Student: The site features a tryptophan, with side chains from two binder helices gathered against it. It belongs to our target, the 4'-phosphopantetheinyl transferase from Catenulispora.

Target sequence: MTDRIRVWIISTDTPPETAEGYESLLDDGERAQAADFLHERDQLRYLVAHGARRQILGRELDIAPQSLTFTADTNGKPALTDGGPHISLAHDGALALLAVAANREVGVDVRQLAEGLDPVDMSERYFLPFEARYVAGGHDLLEQTDRYARLWTRKEAAAKVAGGLGWANTKAAVLQRDLVACVEPASSHRHRVLPVPVPSGYRAAVALFGEAPFQVEVVTFEA

Starting minibinder: GDGGISRRQREAAYAIFAYLLDALERRRPPAEIERRFRRFLRSVRLSPPERRGVLLVVRRQARRFIRRDPSNASEGRGVIARVERLL

This is the structural model for those sequences.
């Protein structure tokens, strides 16, 4: 039996009043985090991403969205306090992704393809040499940015499975492989990583604990 | 001057700098940036003098980044501010 997990795609660029309406679903910690953003657009996107997470999980668990509580492990990975599916939330630009998995720890990441930091320079400093060559081998800046985002989202998704983070995990090999060995936290386990189909202008990946194959159902969330 | 840290520790400082720069440019949640920055730093397993040395390299890289282009000032100063809170 092959595990099937769901990844929800959430559009976070909504009318401001819609985004502000989500604020009443959030707890005090989430509201404080939203308020800590410098730009109003980022604040509103945060409200939508976290409000949608609560609505999705509330519907799946038959619990009022406001009543959901989350804990964080020592690495800051959120989990439902009273048990339930494993979850991972990521957002960048106008998208958020919520991954929900019944039986395995999950990590998800999404990255907007945007001008900014030099992808070749970043990959040369932080990825494995053969991965940096792959990024630099892109025909132009747009392709190099795409290649960088493809690799980065896979590394982040895999690291997030166990809440792992640290400079050692930037060296977890992801190019041309589905099984990723993270070194932080220390583990003999590898995690299976798959791309997630997302709208143009983004790249995304999802990872599950362990090597067993899985399938992804992508669902668009509409408020 | 390298601040008295090993090559491996210098490479870690460059990775920490790159993470902070990327996260600030992408406007990730400030609390997430702070938590992940501290976790990156812990993962290198440094004595107090080594930790200070790593932080000084990160700050130097941020200052160089600002000097390369005036448009870098916001992100570069964001990195400096986070480093200086731990020094």

Tutor: That is the target's Trp167. Every structure and binding effect we discuss is a computational prediction, not a measurement. We compare each design with the reference, the best binder so far, beginning with the starting sequence.

Student: What does Arg28Ile + Ala31Arg do?

Tutor: The calculation disfavors it. Binder loop residue Arg28 forms a salt bridge with the target's Asp109, and Ala31, in helix 2, rests against the target's Gln33. The mutant has no reliable pose, so we cannot read its contacts or blame either mutation alone.

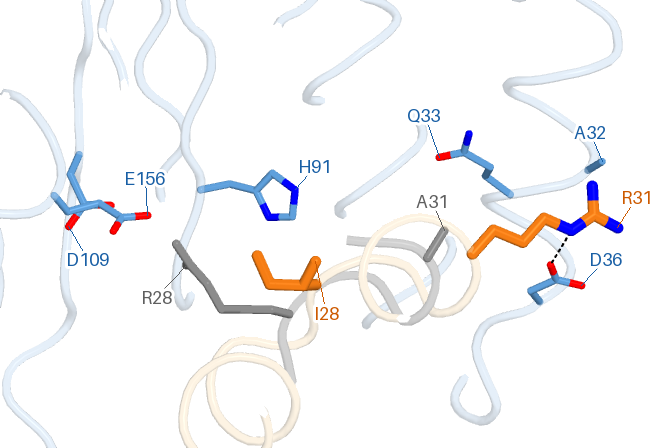
Arg28Ile + Ala31Arg near target Asp109 and Gln33, with old side chains gray, new ones orange and target residues blue. These views use one predicted model apiece and draw its polar contacts as dashes; the description keeps to bonds found in a majority of the models.

Student: And Pro29Leu, in the same loop?

Tutor: The predicted effect is strongly negative. Pro29 nestles against the target's Phe37, Tyr46 and His91, whereas the leucine version cannot be placed with confidence. Leucine is also hydrophobic, so proline's shape and rigid backbone may be what matter.

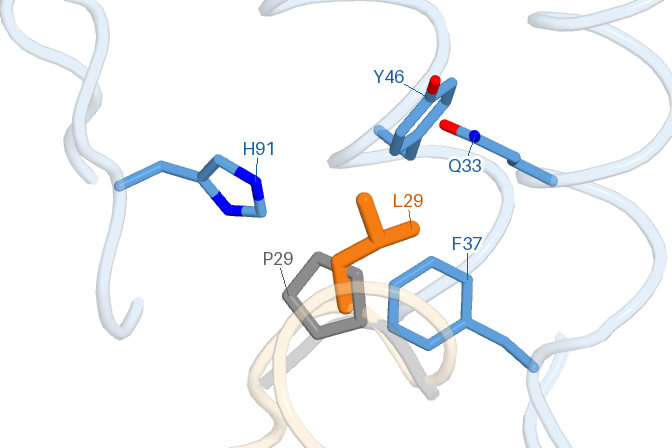
Pro29Leu beside target Phe37, Tyr46 and His91.

Student: How does Tyr14Asp + Arg64Glu fare?

Tutor: It is strongly favored and becomes the reference. In helix 1, Tyr14 makes a backbone hydrogen bond with the target's Tyr126; Asp14 instead forms a salt bridge with the target's Arg125. Position 64, in helix 3, has no lasting contact either way. Both mutations make the binder more negative, which may suit that arginine, but their contributions cannot be separated.

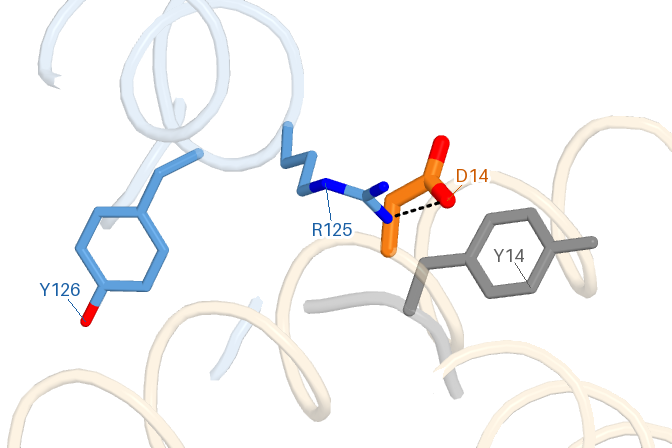
Tyr14Asp with target Arg125 and Tyr126.

Student: What about Ala18Ile + Arg36Trp?

Tutor: This pair has a large negative predicted effect. Ala18, in helix 1, fits against the target's Met122, Arg125 and Tyr126. Isoleucine leaves Arg125 and reaches the target's Trp152 and Thr170. In helix 2, Arg36 loses its salt bridge to target Glu156, and tryptophan only grazes target Gly164. The binder shifts and Asp14's salt bridge breaks. Crowding, lost charge pairing or both could be responsible.

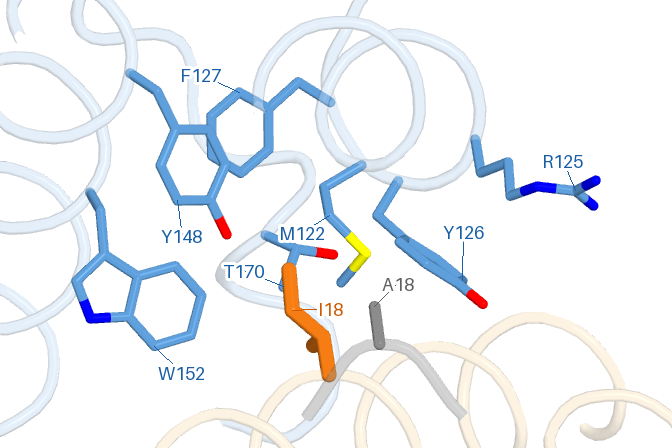
Ala18Ile among target Met122, Arg125, Tyr126, Trp152 and Thr170.

Student: Does Arg27Met make a difference?

Tutor: The predicted effect is neutral, so the reference stays. This loop arginine pairs with the target's Asp42 but also lies near the target's positive Arg45. Methionine only brushes the surface, perhaps giving up attraction and repulsion in similar measure.

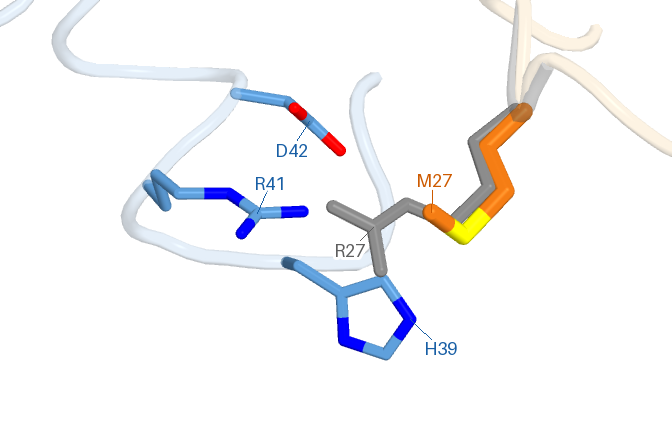
Arg27Met near target His39 and Asp42.

Student: What happens with Ala18Arg?

Tutor: It is disfavored. Arginine gains a salt bridge to target Asp121 and still touches Met122, but it loses alanine's packing against target Tyr126 and brings positive charge close to Arg125. I infer that this spot suits a small, uncharged side chain.

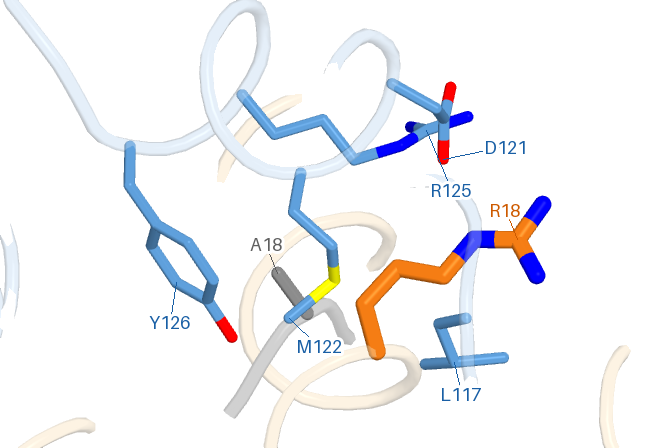
Ala18Arg with target Asp121, Met122, Arg125 and Tyr126.

Student: And Leu21Trp + Pro30Ala?

Tutor: The prediction is negative. Leu21, in helix 1, lightly touches the target's Leu117, while tryptophan finds no steady partner. Pro30, at the start of helix 2, sits against the target's Asp36, which alanine hardly reaches. The binder moves and Asp14's salt bridge disappears, though either mutation might cause that.

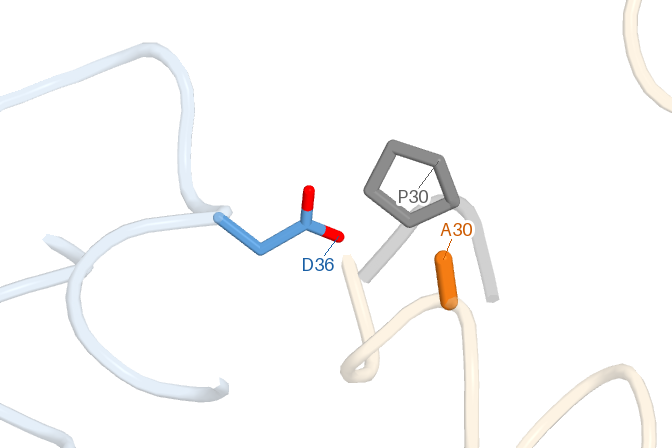
Pro30Ala beside target Asp36.

Student: What does Gln61Glu do, over in helix 3?

Tutor: The calculation favors it, and it joins the reference. Gln61 only skims the target's Arg125, whereas glutamate forms a salt bridge with it. The two side chains are nearly the same size, so the added charge is the likely reason. Binder Arg39 loses a hydrogen bond to target Asn75, an apparently tolerable cost.

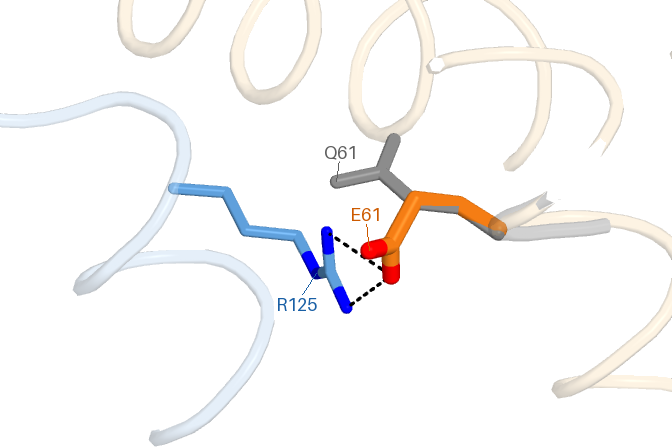
Gln61Glu with target Arg125.

Student: How does Asp14Ser compare?

Tutor: The calculation neither favors nor disfavors it, and we keep Asp14. Serine replaces the salt bridge to target Arg125 with a hydrogen bond. With binder Glu61 already supplying a negative charge, a small polar residue may be enough here.

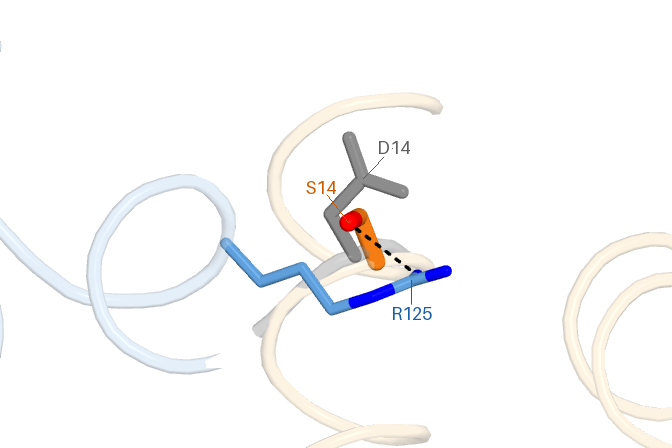
Asp14Ser with target Arg125.

Student: What about Leu21Lys?

Tutor: Its predicted effect is negative. In the current reference, Leu21 lies against the target's Leu117 and Met122, and lysine holds on to neither. Those greasy side chains offer nothing to compensate a charge, which probably explains the loss.

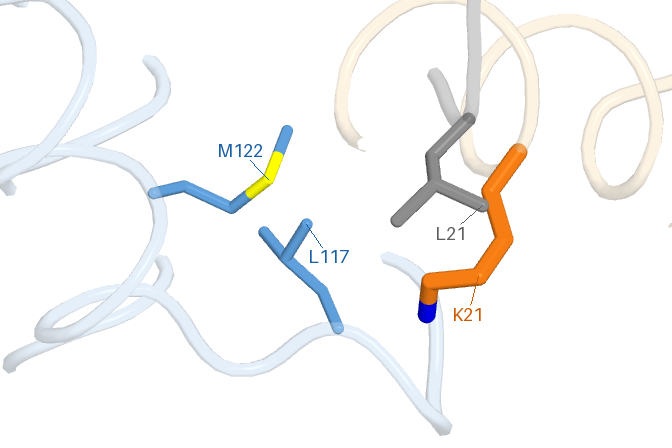
Leu21Lys near target Leu117 and Met122.

Student: And Pro30Phe?

Tutor: That design is disfavored. Proline packs against the target's Asp36 and Leu38; phenylalanine, despite its size, makes only a backbone hydrogen bond with Asp36. Proline's compact ring, which suits the start of a helix, seems to fit better.

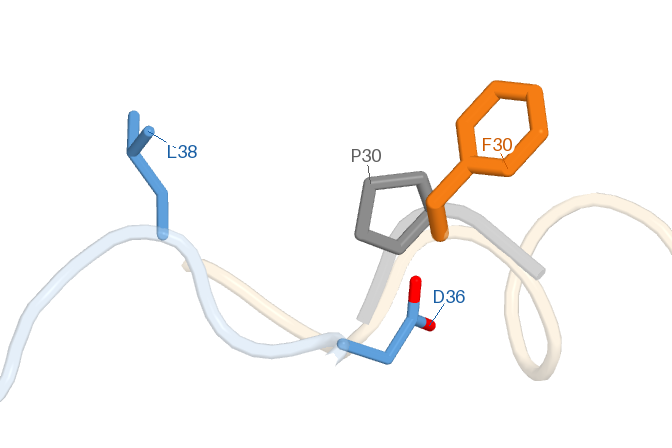
Pro30Phe beside target Asp36 and Leu38.

Student: Where does Ala15Ser + Arg36Leu land?

Tutor: On the negative side of the prediction. In helix 1, Ser15 keeps alanine's contact with target Tyr126 and adds a hydrogen bond to Trp167. Leu36 loses arginine's salt bridge to target Glu156 and gains nothing. Both designs lacking Arg36 fall behind, which suggests it matters, but each carries a second mutation.

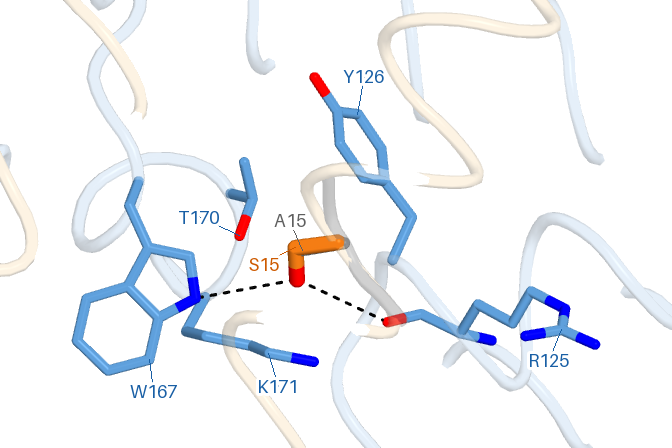
Ala15Ser near target Tyr126 and Trp167.

Student: What does reversing a charge with Arg8Asp do?

Tutor: There is essentially no predicted effect, and Arg8 stays. By now this helix 1 residue only grazes the target's Trp167, and aspartate makes no stable contact, so little seems to be at stake.

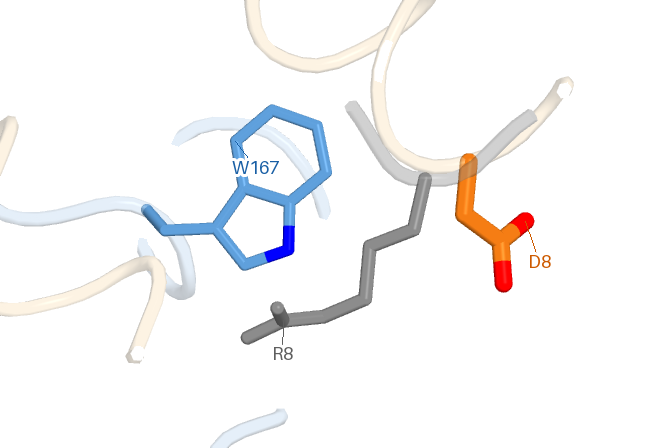
Arg8Asp near target Trp167.

Student: How about Glu25Val?

Tutor: The predicted effect is positive, making this the new reference. Both side chains touch the target's Leu117 from helix 1, but valine offers a nonpolar surface in place of a charge, plausibly a better match for leucine. Binder Asp22 also comes into contact with Leu117.

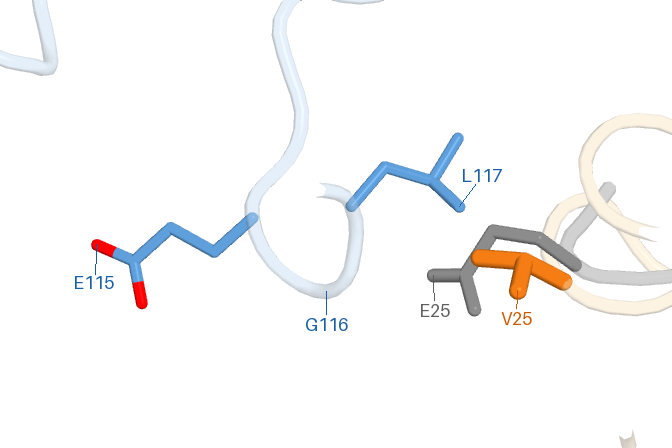
Glu25Val beside target Glu115, Gly116 and Leu117.

Student: And Val44Leu?

Tutor: The calculation disfavors it. Valine and leucine both rest on the target's Trp167 from helix 2, so the contacts do not explain the difference. The longer side chain may simply fit less well.

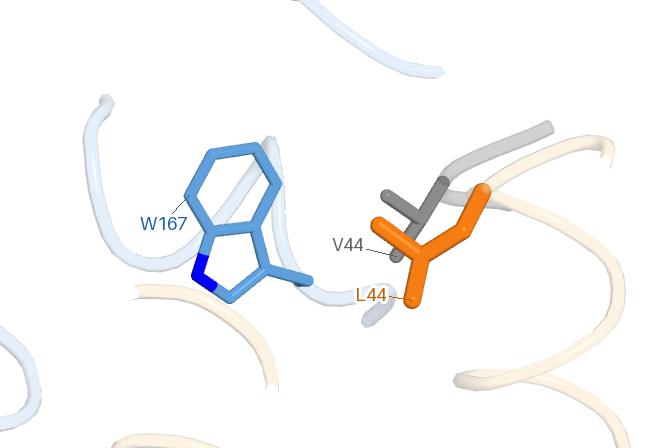
Val44Leu against target Trp167.

Student: What comes of Asp22Met + Pro30Asn?

Tutor: It is heavily disfavored. Asp22, in helix 1, forms a salt bridge with target Arg111, hydrogen-bonds to Tyr148 and packs against Leu117 and Trp152. Methionine cannot supply that charge pairing, and asparagine removes the proline lying against target Asp36 and Leu38. No trustworthy pose emerges, and the damage cannot be assigned to one mutation.

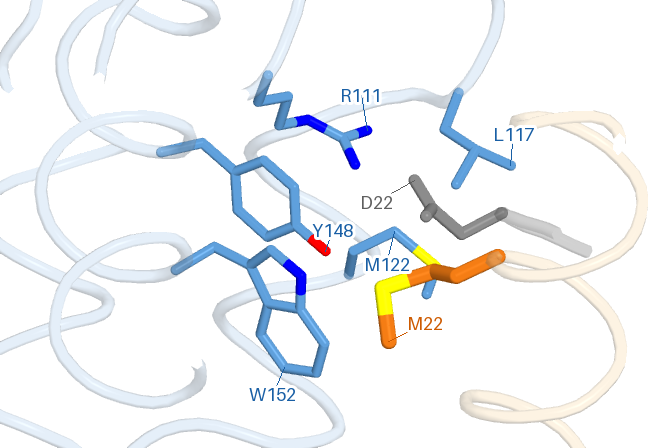
Asp22Met among target Arg111, Leu117, Tyr148 and Trp152.

Student: Which design is best overall?

Tutor: The one carrying Tyr14Asp + Glu25Val + Gln61Glu + Arg64Glu. The calculation strongly favors it over the start, and its interface is confidently predicted.

Final sequence: GDGGISRRQREAADAIFAYLLDALVRRRPPAEIERRFRRFLRSVRLSPPERRGVLLVVRREAREFIRRDPSNASEGRGVIARVERLL

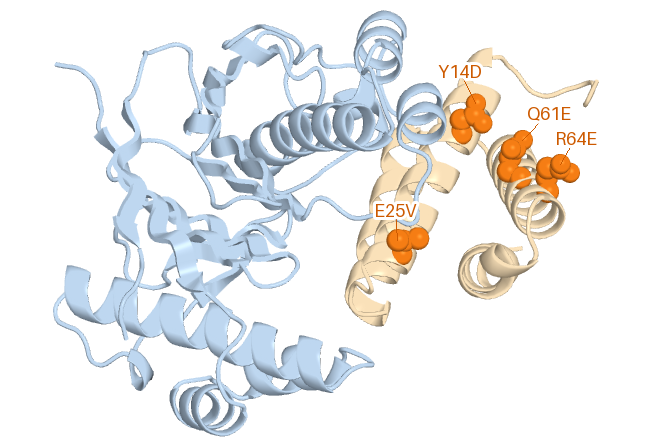
The final complex, with the target pale blue, the binder pale orange and side chains that differ from the start as orange spheres.

Student: So what does this target want from a binder?

Tutor: The predictions favor acidic or polar partners for the target's Arg125: glutamate at binder position 61, and aspartate or serine at 14. They favor modest hydrophobic side chains by the target's Leu117, namely Leu21 and Val25, a small Ala18 against the target's Met122 and Tyr126, and valine over leucine at 44 against Trp167. Binder Phe40 also lies on that tryptophan, though no design tests it.

They also favor keeping the binder's Pro29 and Pro30, which meet the target's Asp36, Phe37 and Leu38. Binder Asp22 and Arg36, paired with target Arg111 and Glu156, look worth preserving, although that evidence comes only from double mutants. Positions 8 and 27 tolerate the replacements tried.

What the predictions suggest avoiding is bulk or positive charge at 18, charged side chains at 21 and 25, and the loss of either proline.